Biochemist: Which surface of the target, an RcnB family protein from Sphingomonas rhizophila, does this 82-residue minibinder cover?

Target: MSRVFRETRRDMTVRDRWNSDWRNDRRYDWRRYRDYNRSLFYLGSYYDPFGYGYNRFQIGWSLWPSYYGQNYWINDPWQYRLPPAYGPYRWVRYWDDALLVNVYTGEVVDVLYSFFW

Starting binder: MPIDPSKYQISAKDLAEILRAMGKSDVPPKDIEQLLELLRESKGGGVSPETKKKLLKLIEKYNIDYYEFFEKMVEAAKARRR

Modelled complex:
């Protein structure tokens, strides 16, 4: 039985789903923080699990499982002034983007493009 | 030395061998080709909601373990990089 695929139709209720309200919270003013802390946001080379190039993922797309393995997790979102991920969600690095991914379904539910440099 | 991205495309032969290793040797050639086509619709390691829906139908039809399948796909892609 494929646990991931059967859960795509039984995602959390609407009130339990991630939303972008954190962007209105002054604690997570990452854009200004990054401007004053640029070296912190330089992560170095990215290794694509399949050797593919960059694709600009949109909210609603789903990643292959290899793209949100623990090696790609942003373990301390606060370090970059991102909110904590809770429940099924994890912030992951994808090239220079930060993606919020449901690790049971692969669904991208939030995205910050060109977040790292 | 840059790696040619076309060398990481999974062939129908590779896909059939992955499925055989998972005990799914009963998948007919037309469904192997459809699965391959759906995988090639992905962009940069992800799929649109529409493509995922079609992929799920094949995965469920043959009771394929999703995580094992993609683990073997990554192994095959790494072997081609050598």
């Amino acid at each position: 039985m494929s646990r991931v695929f059967r859960e795509t139709r039984r995602d959390m209720t609407v009130r339990d789903r991630w939303n972008s309200d954190w962007r209105n919270d002054r604690r997570y003013d990452w854009r200004r923080y990054r401007d004053y802390n640029r070296s912190l946001f330089y992560l170095g080379s990215y290794y694509d699990p399949f050797g593919y190039g960059y694709n600009r993922f949109q909210i609603g797309w789903s990643l292959w499982p290899s793209y949100y393995g623990q090696n790609y997790w942003i373990n301390d979102p606060w370090q970059y002034r991102l909110p904590p991920a809770y429940g099924p969600y994890r912030w992951v690095r994808y090239w220079d983007d930060a993606l919020l991914v449901n690790v049971y379904t692969g669904e991208v539910v939030d995205v910050l493009y060109s977040f790292f440099w | 030395m840059p790696i040619d991205p076309s060398k990481y495309q999974i062939s129908a032969k590779d896909l059939a061998e992955i499925l055989r290793a998972m005990g799914k040797s009963d998948v007919p050639p037309k469904d192997i080709e459809q699965l391959l086509e759906l995988l090639r619709e992905s962009k940069g390691g992800g799929v649109s909601p529409e493509t995922k829906k079609k992929l799920l139908k094949l995965i469920e039809k043959y009771n394929i373990d999703y995580y094992e399948f993609f683990e073997k796909m990554v192994e095959a892609a790494k072997a081609r990089r050598r």

Structural biologist: An aromatic-rich patch around the target's Phe50, Trp61, Trp64 and Pro65. The loop between binder helices 2 and 3 pairs with the backbone of target Ser62 and Trp64, while helix 4 lies across target Phe50 and Pro65. Structures and outcomes alike are computed, not measured, with each effect drawn from comparing predicted interfaces. Residues are the binder's unless I call them the target's.

Biochemist: What is the expected effect of the first step, p.Ser6Asp?

Structural biologist: Ser6, in a loop, has no stable target contact. The replacement is expected to diminish binding. Asp6 has none either, yet the binder shifts and Leu39 leaves target Trp64. Local contacts don't explain why.

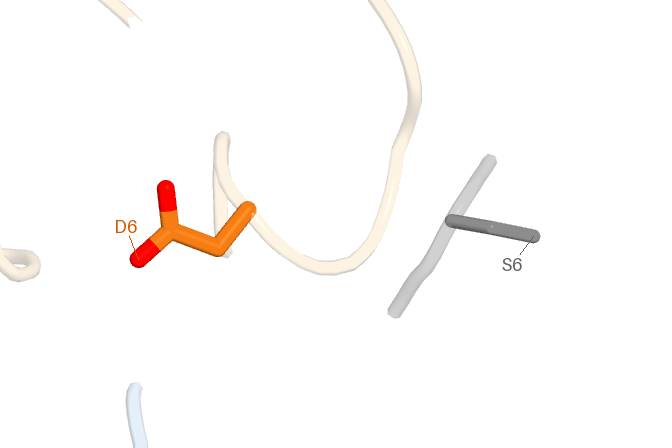
Close-up of p.Ser6Asp, old side chain gray and new orange, with target residues, otherwise blue, too distant to draw. Only one of the repeated predictions is pictured each time, with dashes for its possible hydrogen bonds; some don't hold up in repeat predictions, and the text doesn't count them.

Biochemist: Does p.Tyr66Gln + p.Val74Glu strengthen the hold?

Structural biologist: In helix 4, Tyr66 rests on target Pro65 and Val74 on target Phe50. Predicted binding gets weaker. Gln66 only grazes target Phe5, Glu74 adds hydrogen bonds to target Ser66, and the binder moves. Making these nonpolar contacts polar may cost more than the bonds repay.

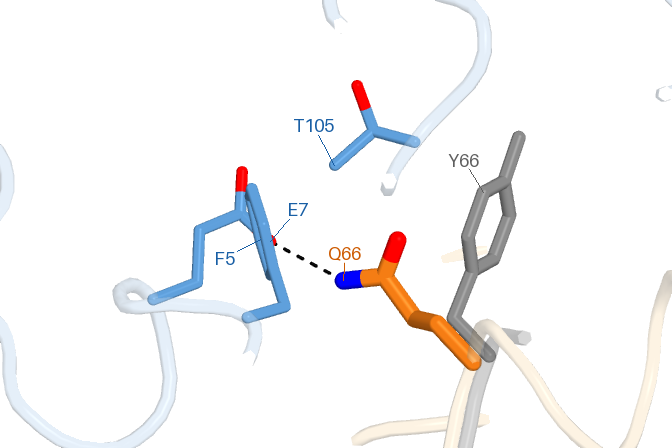
The p.Tyr66Gln site with target Phe5, Glu7 and Thr105.

Biochemist: Keep or toss p.Ile59Leu + p.Tyr66Ala?

Structural biologist: Ile59, in helix 3, has no lasting contact; Tyr66 meets target Pro65. Toss: modelled binding worsens greatly. Neither new residue engages the target, and the binder shifts. Losing the ring is a plausible cause, though the replacements aren't separated.

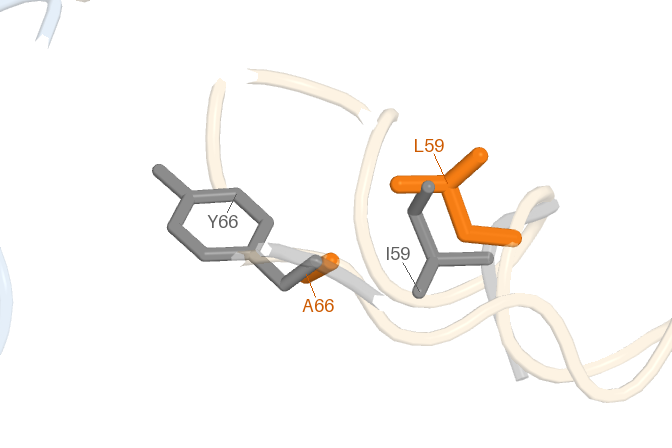
Close-up of p.Ile59Leu + p.Tyr66Ala, with no target residue near enough to draw.

Biochemist: What does p.Tyr67Leu do to affinity?

Structural biologist: Tyr67, in helix 4, touches target Val4 and Pro65 and hydrogen-bonds to the backbone of target Val103. The change lowers predicted affinity. Leu67 meets target Tyr104 instead, in an altered pose. Leucine probably lacks the reach, as well as the hydroxyl, for the old contacts.

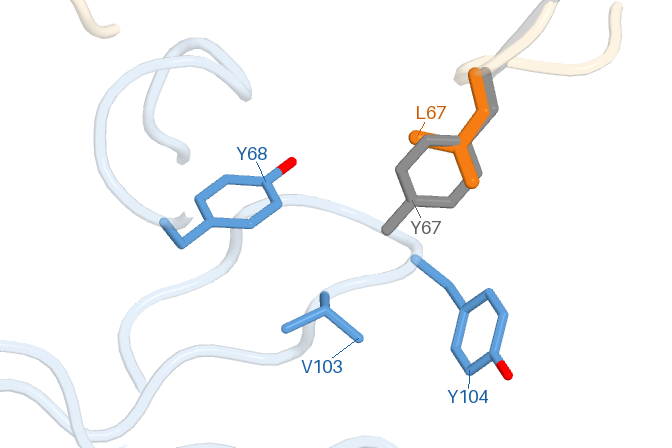
The p.Tyr67Leu site with target Tyr68, Val103 and Tyr104.

Biochemist: Does p.Tyr66Trp bind more tightly than the current lead?

Structural biologist: This again replaces the ring on target Pro65. No, computed binding is weaker. Trp66 lies against target Trp64, and as the binder moves, Lys52 gains a salt bridge to target Glu107 but loses its bond to target Thr105. The larger ring may not fit tyrosine's place.

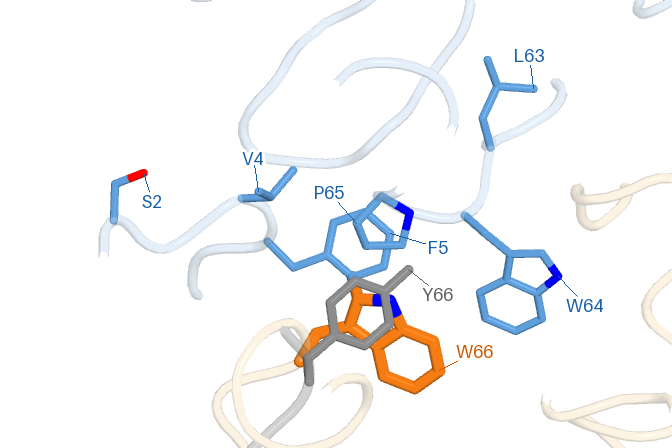
The p.Tyr66Trp site with target Phe5, Trp64, Pro65 and neighbours.

Biochemist: Is p.Gly45Val + p.Ile64Ala an improvement?

Structural biologist: Both are loop positions: Gly45 pairs backbone to backbone with target Trp64, and Ile64 has no stable contact. It is a large predicted regression, with no reliable placement of the binder. Valine may not tolerate glycine's tight space or backbone shape, though trimming Ile64 could also unsettle the fold.

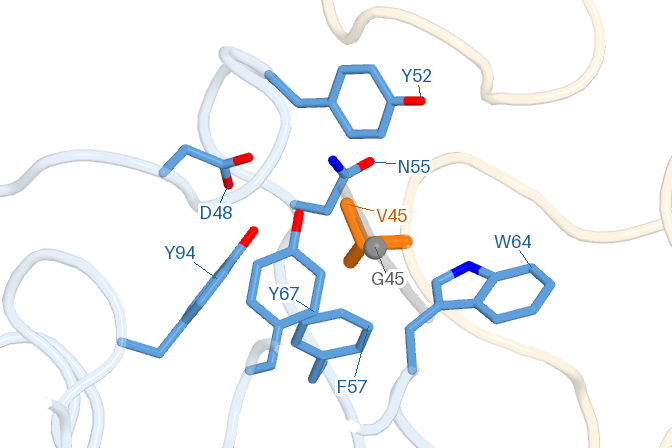
The p.Gly45Val site with target Asn55, Trp64, Tyr94 and neighbours.

Biochemist: What should I expect from p.Tyr67Arg + p.Val74Ile?

Structural biologist: Tyr67 contacts target Val4, Pro65 and Val103; Val74 contacts target Phe50. Expect diminished binding. Arg67 keeps the bond to target Val103 without the packing, Ile74 additionally reaches target Trp64, and the pose changes. Together with the leucine result, this suggests the ring at 67 matters.

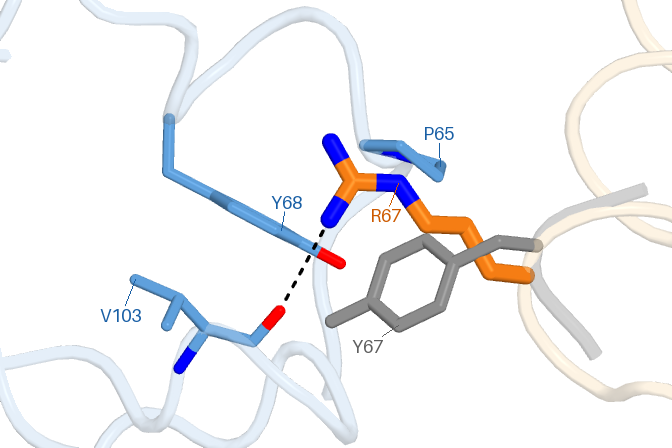
The p.Tyr67Arg site with target Pro65, Tyr68 and Val103.

Biochemist: Does p.Asn63Gln + p.Phe70Val strengthen binding?

Structural biologist: Loop residue Asn63 just brushes target Met1, while Phe70, in helix 4, covers target Trp64 and Pro65. No, predicted binding gets much weaker, and no trustworthy pose emerges. Valine is smaller and less suited to helices, which might contribute, but there are no contacts to interpret.

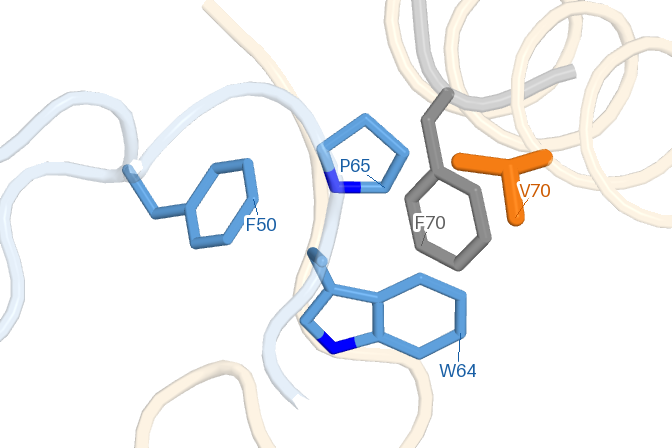
The p.Phe70Val site with target Phe50, Trp64 and Pro65.

Biochemist: Keep or toss p.Ile59Ala + p.Lys78Arg?

Structural biologist: Neither Ile59 nor Lys78, in helix 4, consistently touches the target. Keep: predicted binding improves, so this succeeds the starting design as the current lead. The new residues make no stable contact either. Elsewhere Met73 gains target Trp64 and Val47 settles against target Ser62, while two loop hydrogen bonds disappear. The effect seems indirect, and neither replacement can take sole credit.

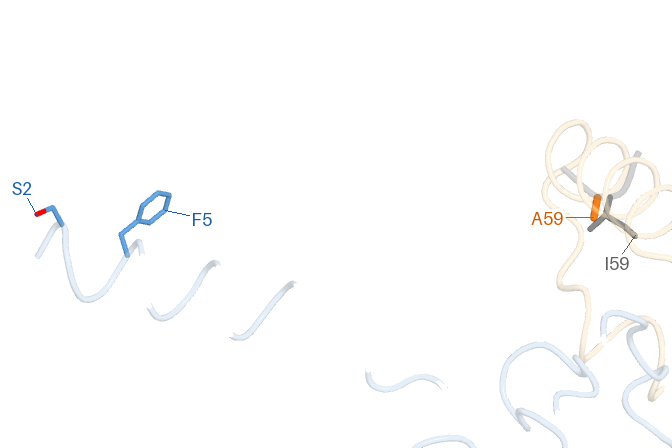
The p.Ile59Ala site with target Ser2 and Phe5.

Biochemist: What does p.Ser48Ile + p.Met73Trp do to affinity?

Structural biologist: Loop residue Ser48 lies against target Trp61, and Met73, in helix 4, against target Phe50 and Trp64. Computed affinity holds steady, so the lead stays. Both larger residues keep the same partners, suggesting that bulk is tolerated but adds little.

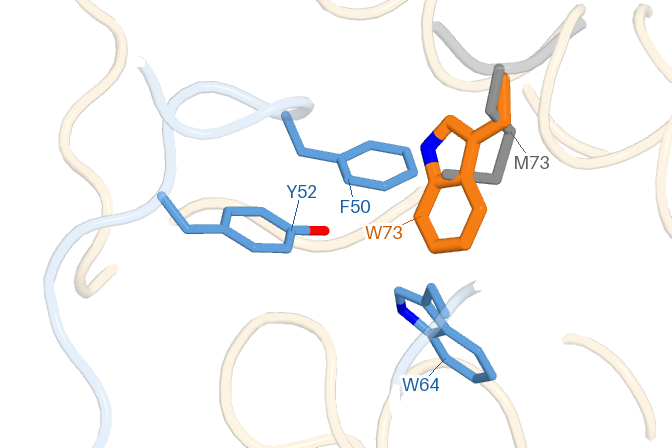
The p.Met73Trp site with target Phe50, Tyr52 and Trp64.

Biochemist: Does p.Leu39Tyr + p.Val47Thr bind more tightly?

Structural biologist: Leu39, in helix 2, touches target Trp64; loop residue Val47 pairs with the backbone of target Ser62. No, modelled binding is far weaker. Both contacts survive, and Thr47 hydrogen-bonds to target Trp64, but helix 4 loses contacts with target Pro65 and Phe50. Added bulk or polarity beside that tryptophan may displace the binder.

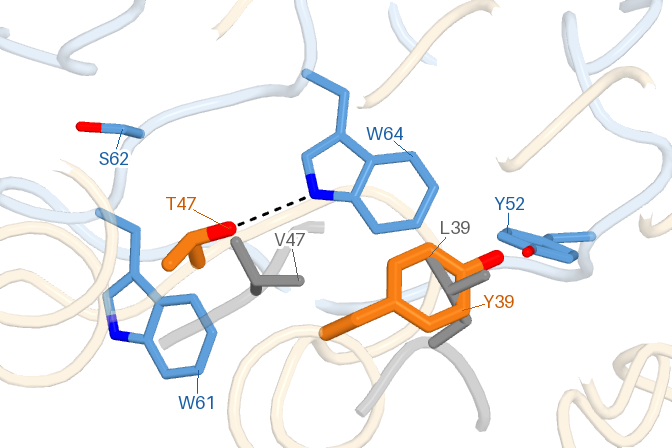
Close-up of p.Leu39Tyr + p.Val47Thr with target Tyr52, Trp61, Ser62 and Trp64.

Biochemist: Is p.Pro49Thr + p.Phe70Ala an improvement?

Structural biologist: Pro49, in helix 3, sits on target Gly60 and Trp61, and Phe70 on target Trp64 and Pro65. No, a predicted regression. Thr49 trades its packing for a bond to the backbone of target Gly60; Ala70 keeps both partners with far less surface. Reduced packing at either site could be responsible.

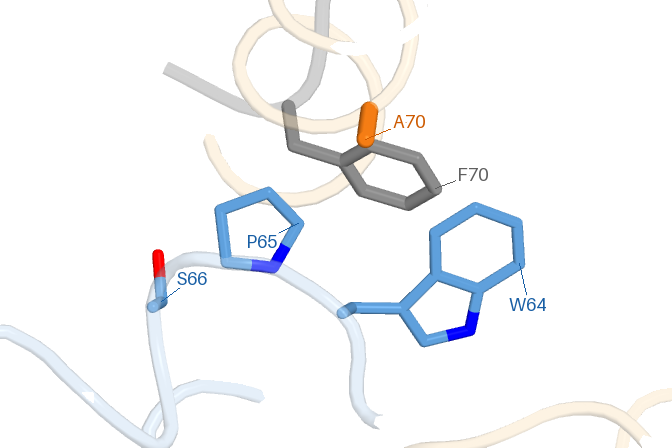
The p.Phe70Ala site with target Trp64, Pro65 and Ser66.

Biochemist: What is the expected effect of p.Phe70Asn?

Structural biologist: It removes the same ring from target Trp64 and Pro65. It is expected to enhance binding greatly, and joins the current lead. Asn70 fits against target Phe50, Pro65 and Ser66, hydrogen-bonding to that serine's backbone and side chain. The loop regains its bonds to target Asn55 and Tyr94. A compact, neutral amide apparently satisfies a polar spot that phenylalanine, valine and alanine cannot.

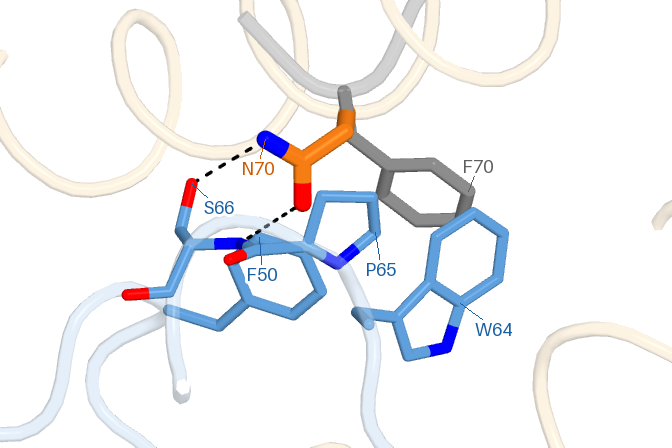
The p.Phe70Asn site with target Phe50, Trp64, Pro65 and Ser66.

Biochemist: Does p.Ser48Pro + p.Val74Glu strengthen the hold?

Structural biologist: Ser48 touches target Trp61, and Val74 target Phe50. No, predicted binding weakens. Pro48 keeps its partner and Glu74 bonds to target Ser66, but the binder shifts, taking Leu39 and Ser42 off target Trp64. The glutamate may pull it out of position.

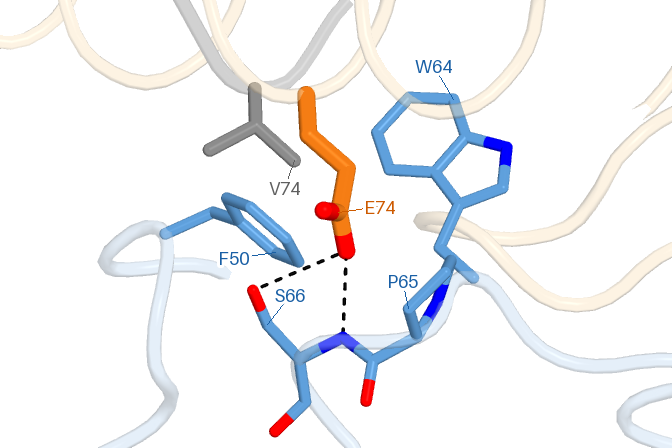
The p.Val74Glu site with target Phe50, Trp64, Pro65 and Ser66.

Biochemist: Keep or toss p.Val47Ile + p.Val74Glu?

Structural biologist: Val47 pairs with target Ser62, and Val74 rests on target Phe50. Toss: computed binding worsens sharply. Ile47 preserves the backbone pairing, Glu74 again bonds to target Ser66, and Gly44 switches from target Tyr94 to target Tyr67. The recurring shift suggests the shared glutamate, without isolating it.

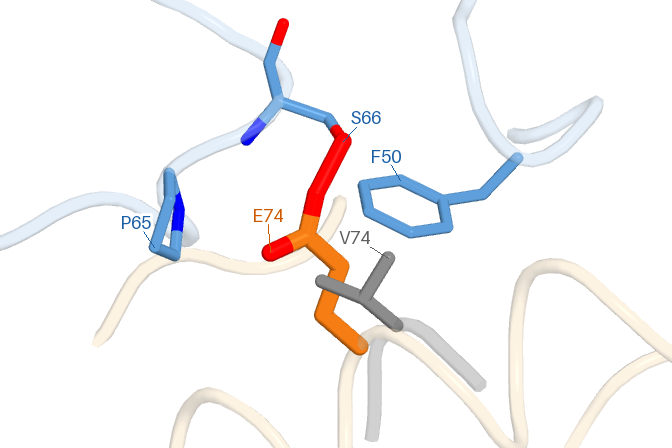
The p.Val74Glu site with target Phe50, Pro65 and Ser66.

Biochemist: What does p.Val74Glu alone do to affinity?

Structural biologist: Valine offers target Phe50 a small nonpolar surface. Replacing it lowers predicted affinity greatly. Glu74 still touches that ring and bonds to target Ser66, but the binder moves and loses bonds to target Trp64, Tyr94 and Thr105. Accommodating a charge beside the ring probably disturbs the wider interface, so new hydrogen bonds need not mean a net gain.

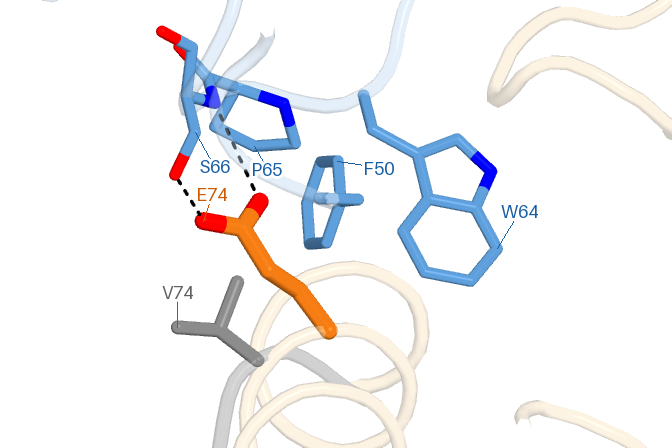
The p.Val74Glu site beside target Phe50, Trp64, Pro65 and Ser66.

Biochemist: Does p.Ser48Pro alone bind more tightly than the current lead?

Structural biologist: Ser48 lies on target Trp61. Modelled binding is essentially unchanged, so serine stays. Pro48 keeps that contact, though Lys43 loses its bond to target Asn55. The position seems permissive, which points to glutamate as the problem in the earlier pair.

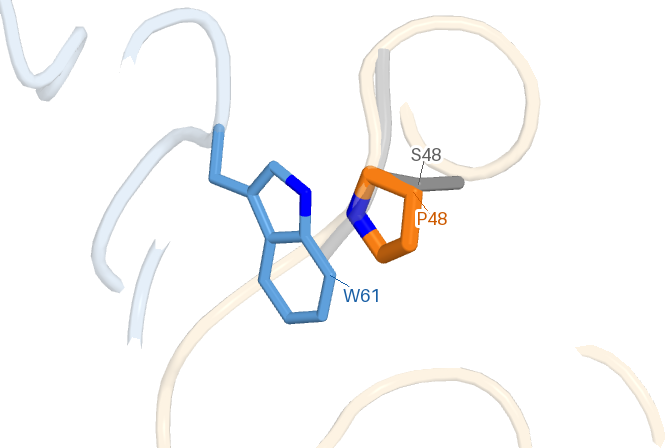
The p.Ser48Pro site with target Trp61.

Biochemist: Is p.Ser6Asp + p.Lys52Asn an improvement?

Structural biologist: Ser6 now skims target Gly53. Lys52, in helix 3, lies along target Ser62 and hydrogen-bonds to it and to the backbone of target Thr105. No, a large predicted regression. Asp6 has no lasting contact, Asn52 retains only the bond to target Ser62, and the binder shifts. Asparagine is probably too short to bridge both sites, but p.Ser6Asp was unfavorable alone and may share the blame.

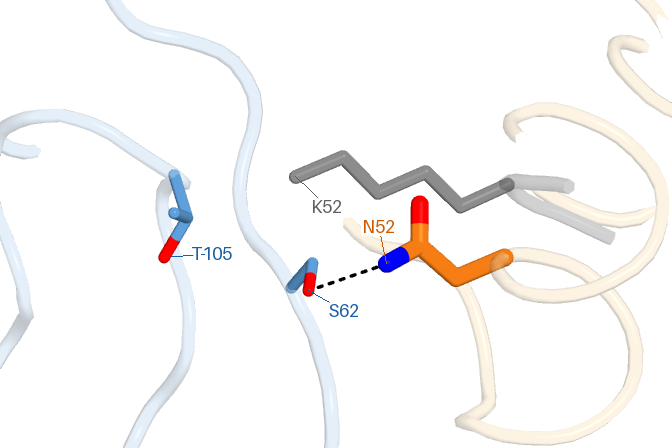
The p.Lys52Asn site with target Ser62 and Thr105.

Biochemist: Which design comes out best overall?

Structural biologist: The one carrying p.Ile59Ala + p.Phe70Asn + p.Lys78Arg, predicted to bind far better than the start, with a confidently modelled interface.

Final binder: MPIDPSKYQISAKDLAEILRAMGKSDVPPKDIEQLLELLRESKGGGVSPETKKKLLKLAEKYNIDYYEFNEKMVEAARARRR

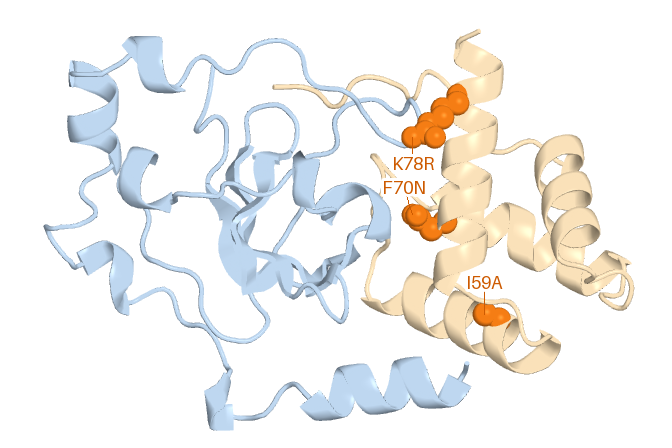
The whole final complex, target pale blue and binder pale orange, with side chains that differ from the start as orange spheres.

Biochemist: So what does this target want from a binder?

Structural biologist: The predictions favor a loop that pairs with the backbone of target Trp64 and Ser62 through Gly45 and Val47, flanked by nonpolar Leu39 and a long Lys52 reaching target Thr105. On helix 4 they favor tyrosines at 66 and 67 over target Pro65, a small nonpolar residue at 74 against target Phe50 and, most clearly, asparagine at 70 bonding to target Ser66. Ala59 and Arg78 are supported only as a pair, and position 48 is tolerant.

They disfavor glutamate at 74, aspartate at 6 and the replacements tried for either tyrosine. Paired steps also caution against enlarging Gly45, shortening Lys52 or putting a small nonpolar residue at 70. New polar contacts look useful here when the rest of the binder stays seated.